Side-chain replacements in a minibinder against immunity protein 26

A proline in a target loop lies against side chains from two of the binder's helices. It belongs to immunity protein 26 of a polymorphic toxin system from Bacillota, faced here by an 85-residue minibinder. Every structure and effect described rests on computational prediction, not measurement.

Target sequence: MDLLIKMKPSRKKRKAGEVFVLQPKEGIYFYGRVMKVNISIQRPGMSGWSLVYIYQNPTNELKLPNHLDNRELLIAPKIVNNQGWLKGYFCSIGHIPVKDEDYKKDYGFWDIVTKQYLDEEGKPISFTPTIYTDFGIGSYGSVAYDIKQVIDKKPSLLNT

Starting binder: MKGPIKQLKKLSKAAENAGTLKEKKALVSSMVVLSHKTVKDYFPDNKEYVAQLEEAGAFVRKNKLNKALKILNKIIKEFEVAEAQ

Here is the predicted structure of the unmutated complex.
């Protein structure tokens, strides 16, 4: 099931501040940004991955925006492997350095094993986040699925 | 799915050979989480897999780790069959 349109693959390493696009529909792009790289999760088999934000307000043009910090997120923050870029579903377009104020504070990751919310490092958080997703390392497939769920509920989010 | 399947099989073997309850619990817990993300990536609408992984998580919380492993190893075999398609 390809919920995203494939673009040019890349083997380059992820960098914090890297801006990329994904294309859920022909000619419609959402911006993403790599917020953290090489996350150290203290669980067997879970290290070296990236935290990404996917922003609302899609575009028809592959231009690096001046800033992204004033946009709402399209989906909850995701921990992802490199497969999206390797397969061409995420396509890097530039870099916007990450500032402390660019990090959202009210999000988390649901751990189905312990039944508690965690941060991106797998540490328990003491509050119930407003937005959340399942804890673990995903790829472009789970990103695409989350986007589809949000768009199905509010199709106007595709309006450029 | 080749990467996730290989990692899950390594974790399963390590869990079976674990020397302490704490070590085994951490390995089986990781298997539940990684299996759940594999389901989300490749079988996002499969409610039966999600239910089975919730059950495995409950067994982990109860320290019934061999029961959790039984569920997980069955799911891993099903992932292998799907990958061979």
């Amino acid at each position: 099931m390809d919920l995203l349109i494939k673009m040019k693959p890349s083997r380059k390493k992820r960098k914090a501040g890297e801006v990329f696009v994904l294309q859920p529909k022909e000619g419609i792009y959402f911006y993403g940004r790599v917020m953290k790289v090489n996350i150290s999760i203290q669980r067997p088999g879970m290290s070296g991955w990236s935290l990404v934000y996917i922003y609302q307000n899609p575009t028809n043009e592959l231009k690096l925006p001046n800033h992204l910090d004033n946009r709402e997120l399209l989906i909850a923050p995701k921990i992802v492997n490199n497969q999206g870029w390797l397969k061409g579903y995420f396509c890097s377009i530039g870099h916007i350095p990450v500032k402390d104020e660019d990090y959202k504070k009210d999000y988390g990751f649901w751990d189905i094993v312990t039944k508690q919310y965690l941060d991106e490092e797998g540490k328990p958080i003491s509050f119930t986040p407003t937005i959340y997703t399942d804890f673990g390392i995903g790829s472009y497939g789970s990103v695409a699925y989350d986007i589809k769920q949000v768009i199905d509920k509010k199709p106007s989010l595709l309006n450029t | 799915m080749k990467g996730p399947i290989k990692q899950l099989k390594k974790l399963s073997k390590a869990a079976e050979n674990a020397g302490t309850l704490k070590e085994k619990k951490a390995l089986v817990s990781s298997m539940v989480v990684l299996s759940h993300k594999t389901v989300k990536d490749y079988f996002p609408d499969n409610k039966e897999y999600v239910a089975q992984l919730e059950e495995a998580g409950a067994f982990v919380r109860k320290n019934k780790l061999n029961k959790a492993l039984k569920i997980l190893n069955k799911i891993i075999k099903e992932f292998e069959v799907a990958e061979a398609q």

Each mutant is built on and compared with the running best, initially the starting binder.

Mutant 1. On binder helix 2, S29 grazes target R43 and V113, while K37 rests on target G136 and I137; the binder's loop residue P44 meets target Y145. Is binding gained or reduced with S29->F, K37->W and P44->L? Result: reduced, by prediction. F29 contacts target R43, D111 and V113, W37 covers target D134 through G138, and L44 still meets Y145. Binder E54 loses its salt bridge to target K115, possibly outweighing the extra packing.

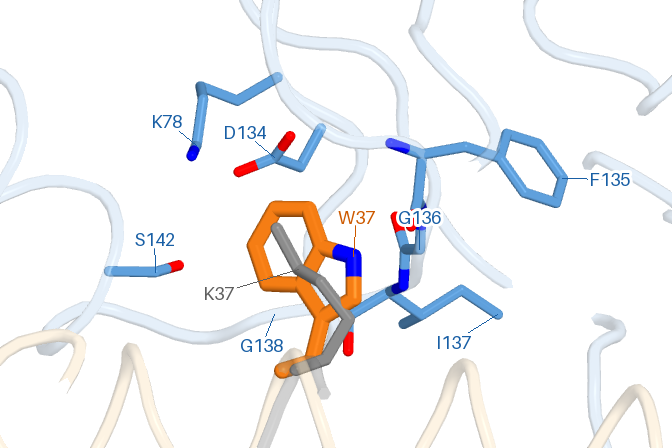
K37->W, old side chain gray and new orange, with target K78, D134 through G138 and S142 in blue. Only one of the repeated predictions is pictured each time, with dashes for its possible hydrogen bonds; the text follows the consensus of the predictions, so the two can differ.

Mutant 2. Binder G57, on helix 3, only brushes target I112 and V113. Does G57->M make the binder bind better? Result: no, predicted binding is far worse. The mutant cannot be placed reliably on the target, perhaps because this spot has no room for a long side chain.

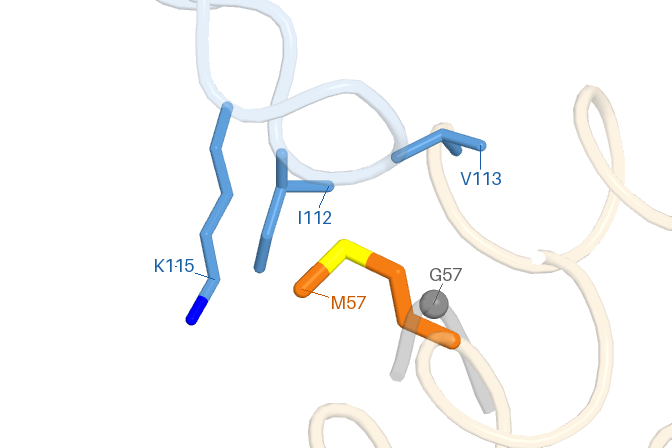
G57->M beside target I112, V113 and K115.

Mutant 3. Binder R61, on helix 3, hydrogen-bonds to the backbone of target I112 and V113. What happens to binding with R61->V? Result: it is predicted to weaken. Valine still touches V113, but its side chain cannot donate those bonds, a likely cause. Binder E54's salt bridge also disappears.

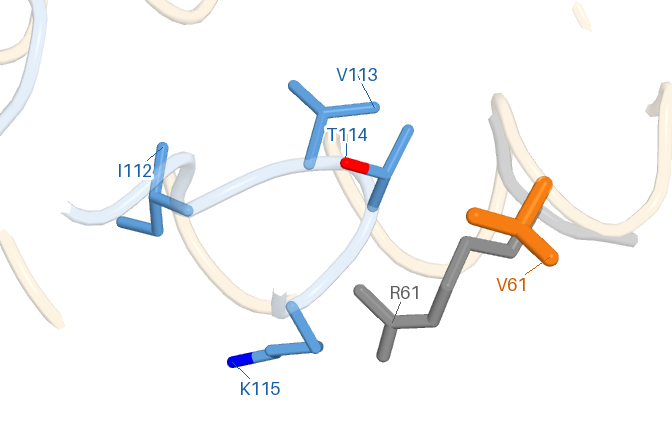
R61->V beside target I112 through K115.

Mutant 4. Binder V32, on helix 2, sits against target I112 and V113. Does V32->I reduce affinity? Result: yes, computed affinity seems to decrease. Isoleucine keeps both partners, while binder K37 loses touch with target G136. The contacts offer no clear explanation.

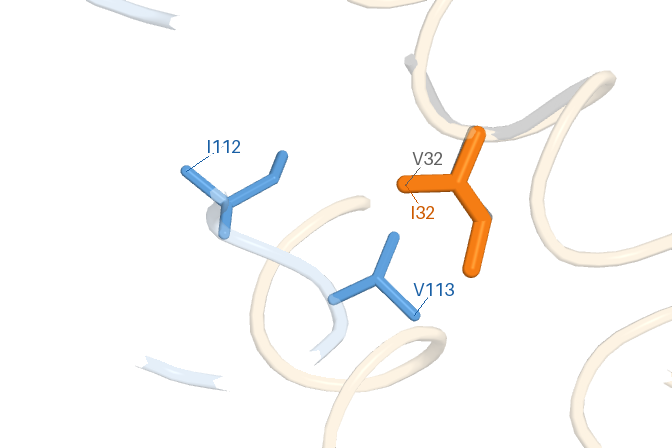
V32->I beside target I112 and V113.

Mutant 5. Binder K37 lies on target G136 and I137, near the like-charged K78. Binder D41, on helix 2, hydrogen-bonds to target S139 and S142, and binder D45, in the loop, to target Y145. Is binding gained or reduced with K37->F, D41->L and D45->G? Result: gained, by prediction, and all three replacements enter the running best. F37 meets target I137, S142 and Y145, L41 touches target M1, and G45 has no lasting partner. Exchanging a repelled charge for a ring may help, though no replacement is tested alone.

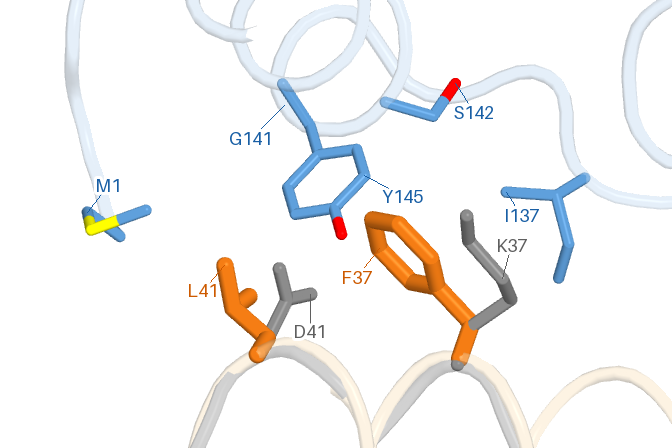
K37->F and D41->L, old binder overlaid on the new pose, with target M1, I137, S142 and Y145.

Mutant 6. Binder F37 now leans on target I137, S142 and Y145. Does F37->I improve binding? Result: no, modelled binding is much worse. Isoleucine reaches only target G136, and binder V33 loses target G136 and I137. A side chain branched near its backbone may fit this loop poorly, despite being hydrophobic.

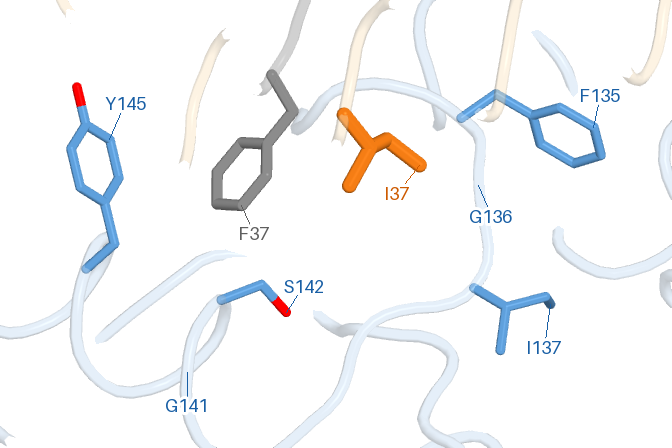
F37->I beside target G136, I137, S142 and Y145.

Mutant 7. Binder S29 rests against target V113. What happens if we go with S29->T? Result: predicted binding improves, and T29 is carried forward. Threonine touches target R43 as well as V113. Its extra methyl group plausibly fills a small gap while the hydroxyl is retained.

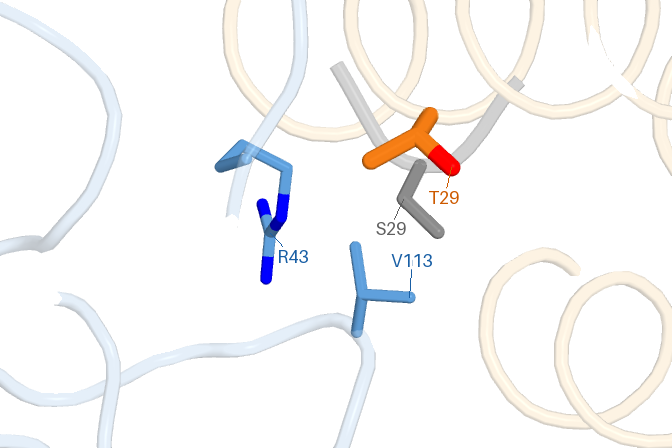
S29->T beside target R43 and V113.

Mutant 8. Binder L41 contacts only target M1. Does L41->D reduce affinity? Result: no, computed affinity seems to increase, so D41 returns to the running best. The binder shifts, and aspartate hydrogen-bonds to the backbone and side chains of target S139 and S142. Binder L11, L27 and S30 also regain target P44. A short carboxylate probably suits these clustered donors, where a target loop runs into a helix.

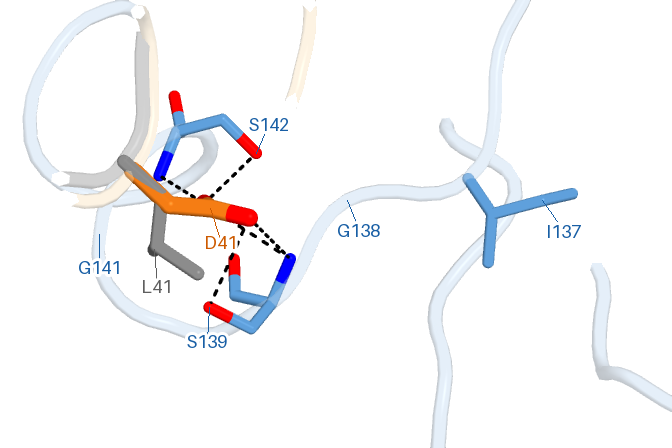
L41->D, old binder overlaid on the new pose, with target S139, G141 and S142.

Mutant 9. Binder F37 now spans target D134 through G138, D41 holds the two target serines, and V60, on helix 3, touches target V113. Is binding gained or reduced with F37->Y, D41->P and V60->K? Result: greatly reduced, by prediction. No dependable bound arrangement emerges. Proline may distort helix 2, and lysine brings charge to a nonpolar contact, but the effects cannot be separated.

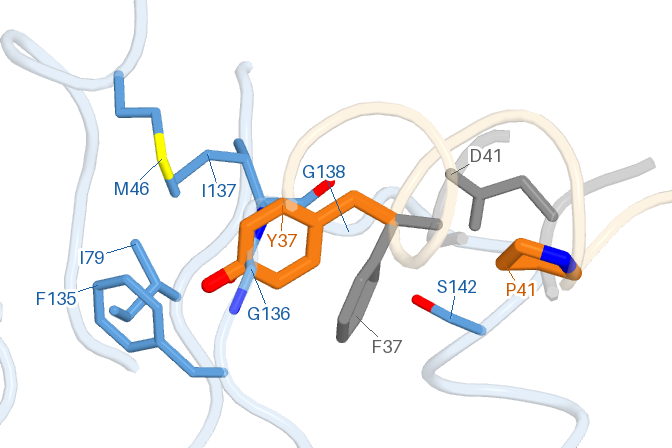
F37->Y and D41->P, overlaid on the earlier pose, with target M46, F135 through G138 and S142.

Mutant 10. Binder L27 and S30, on helix 2, flank target P44, with S30 bonding to its backbone; binder R61 bonds to target I112 and V113. Do L27->I, S30->D and R61->Q make binding better? Result: no, it is predicted to be far worse. I27 loses steady contact, D30 merely skims the target's P44 loop, and Q61 touches target V113 and T114 without the backbone bonds. Loosening two patches at once probably explains the drop.

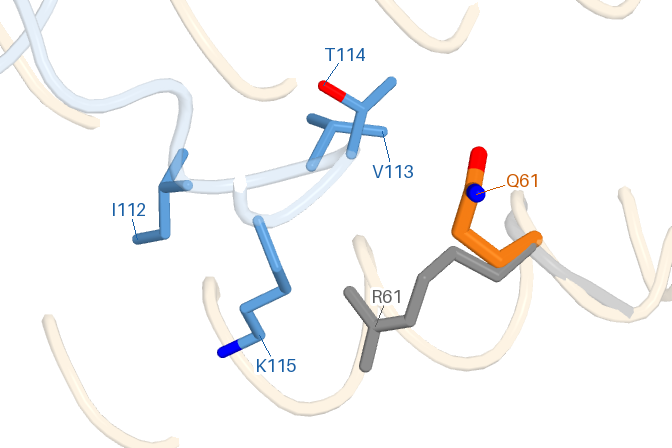
R61->Q beside target I112 through K115.

Mutant 11. Binder L27 touches target P44, E54 on helix 3 pairs with target K115, and R61 bonds to the target backbone nearby. What happens with L27->S, E54->P and R61->K? Result: modelled binding gets much weaker. S27 hardly reaches P44, P54 forfeits the salt bridge, and K61 only leans on target V113. Keeping a positive charge does not preserve arginine's bonds here, although proline may also disturb the helix.

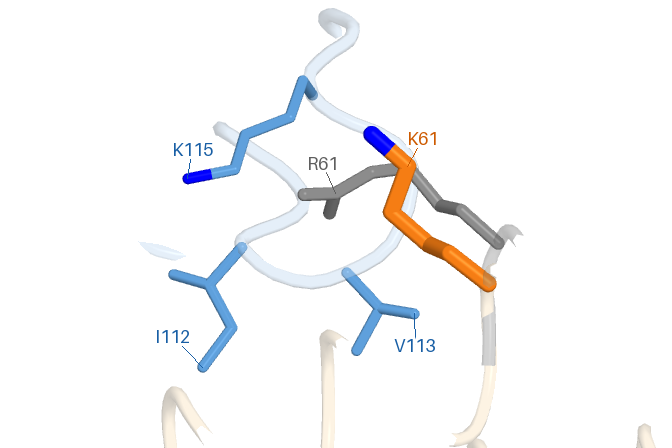
R61->K beside target I112, V113 and K115.

Mutant 12. Along binder helix 2, H36 meets target I112 and D134, F37 covers the target loop around G136, and D41 bonds to both target serines. Do H36->Y, F37->H and D41->E reduce affinity? Result: yes, computed affinity seems to fall sharply. Y36 keeps the same partners, H37 bonds to the loop's backbone, and E41 bonds to target S139 and G141 but misses S142. Glutamate may be too long, though its share of the loss is unknown.

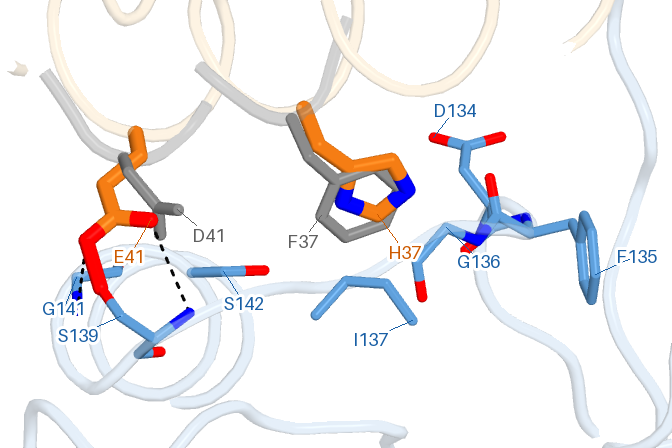
F37->H and D41->E beside target D134 through I137, S139, G141 and S142.

Mutant 13. On binder helix 2, T29 touches target V113, L34 meets target M46 and I137, and F37 lies along target D134 through G138. Is binding gained or reduced with T29->S, L34->I and F37->S? Result: neither; predicted binding is about the same, and the running best stands. S29 hydrogen-bonds to target R43, I34 keeps only M46, and S37 bonds to the backbone of target I137. These bonds, with a new salt bridge from binder K40 to target D146, may offset the lost packing.

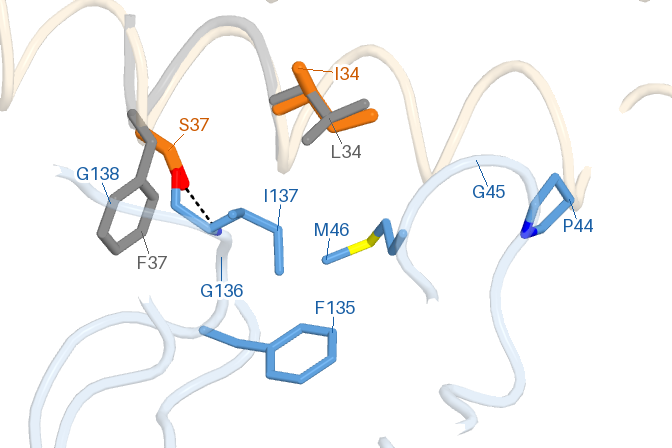
F37->S and L34->I beside target P44 through M46 and F135 through G138.

Mutant 14. Binder D41 engages target S139 and S142. Does D41->Y make the binder bind better? Result: no, predicted binding is far worse. Tyrosine instead bonds to the backbone of target M1 and touches target L3 and Y145, while several contacts with target P44 vanish. As with leucine, leaving the serines appears to cost contacts elsewhere.

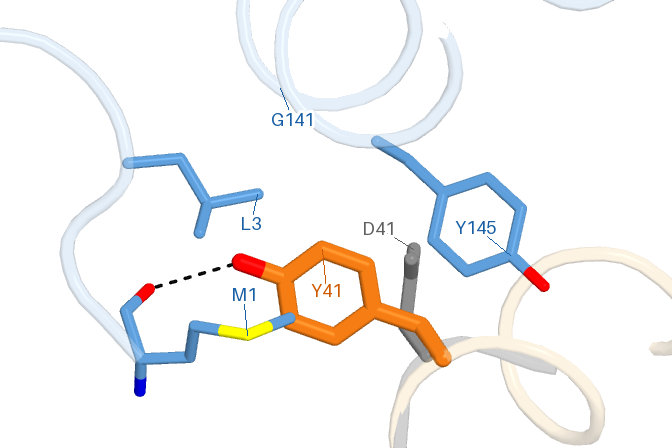
D41->Y, old binder overlaid on the new pose, with target M1, L3, G141 and Y145.

Mutant 15. Binder V32 sits on target I112 and V113, F37 covers the target loop around G136, and G57 just grazes target V113. What happens with V32->M, F37->H and G57->D? Result: modelled binding weakens greatly. M32 loses I112, H37 bonds to the loop's backbone, D57 makes only glancing contact, and binder E54 and V60 lose their partners. Crowding at position 57 would fit the earlier methionine result, but is not isolated here.

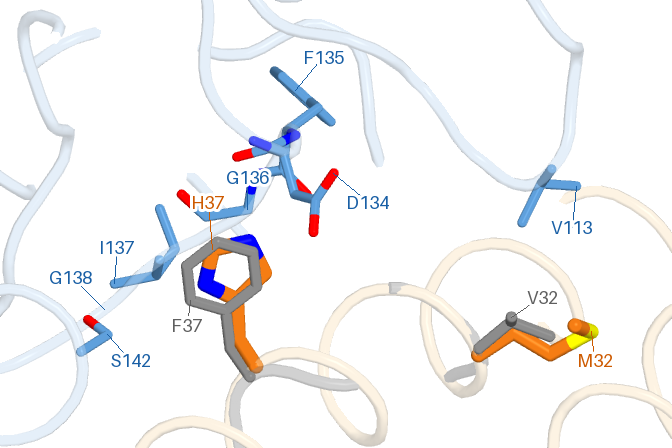
F37->H and V32->M beside target V113, D134 through G138 and S142.

The best design overall is mutant 8, which carries S29->T, K37->F and D45->G and is predicted, with a confident interface, to bind far better than the start.

Final binder: MKGPIKQLKKLSKAAENAGTLKEKKALVTSMVVLSHFTVKDYFPGNKEYVAQLEEAGAFVRKNKLNKALKILNKIIKEFEVAEAQ

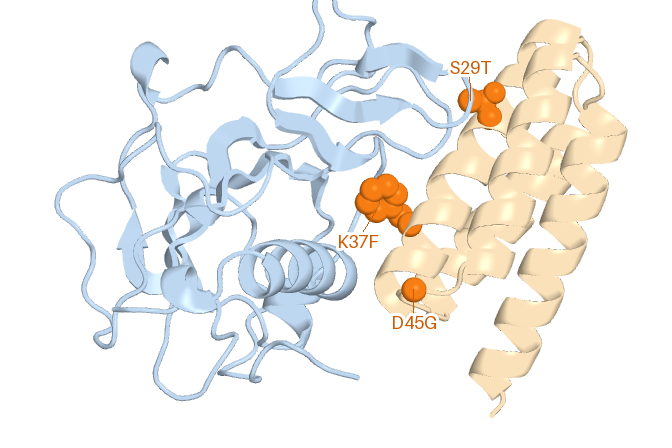
The final complex, target pale blue and binder pale orange, with side chains that differ from the start as orange spheres.

What does this target want from a binder? On helix 2, the predictions favor aspartate at 41 for target S139 and S142, threonine at 29 beside target V113, and valine over isoleucine at 32. At 37 they favor phenylalanine along target D134 through G138, although serine is tolerated alongside two other replacements. Binder L11, A26, L27 and S30 surround target P44 in the favored pose, while binder V33 and L34 offer nonpolar surfaces to target M46.

On helix 3, the predictions favor glycine at 57 and arginine at 61 for the backbone of target I112 and V113, with binder V60 against V113 and binder E54 paired with target K115. They disfavor leucine or tyrosine at 41, isoleucine at 37 and methionine at 57. Helical prolines and histidine at 37 also look best avoided, though that evidence comes only from combined replacements.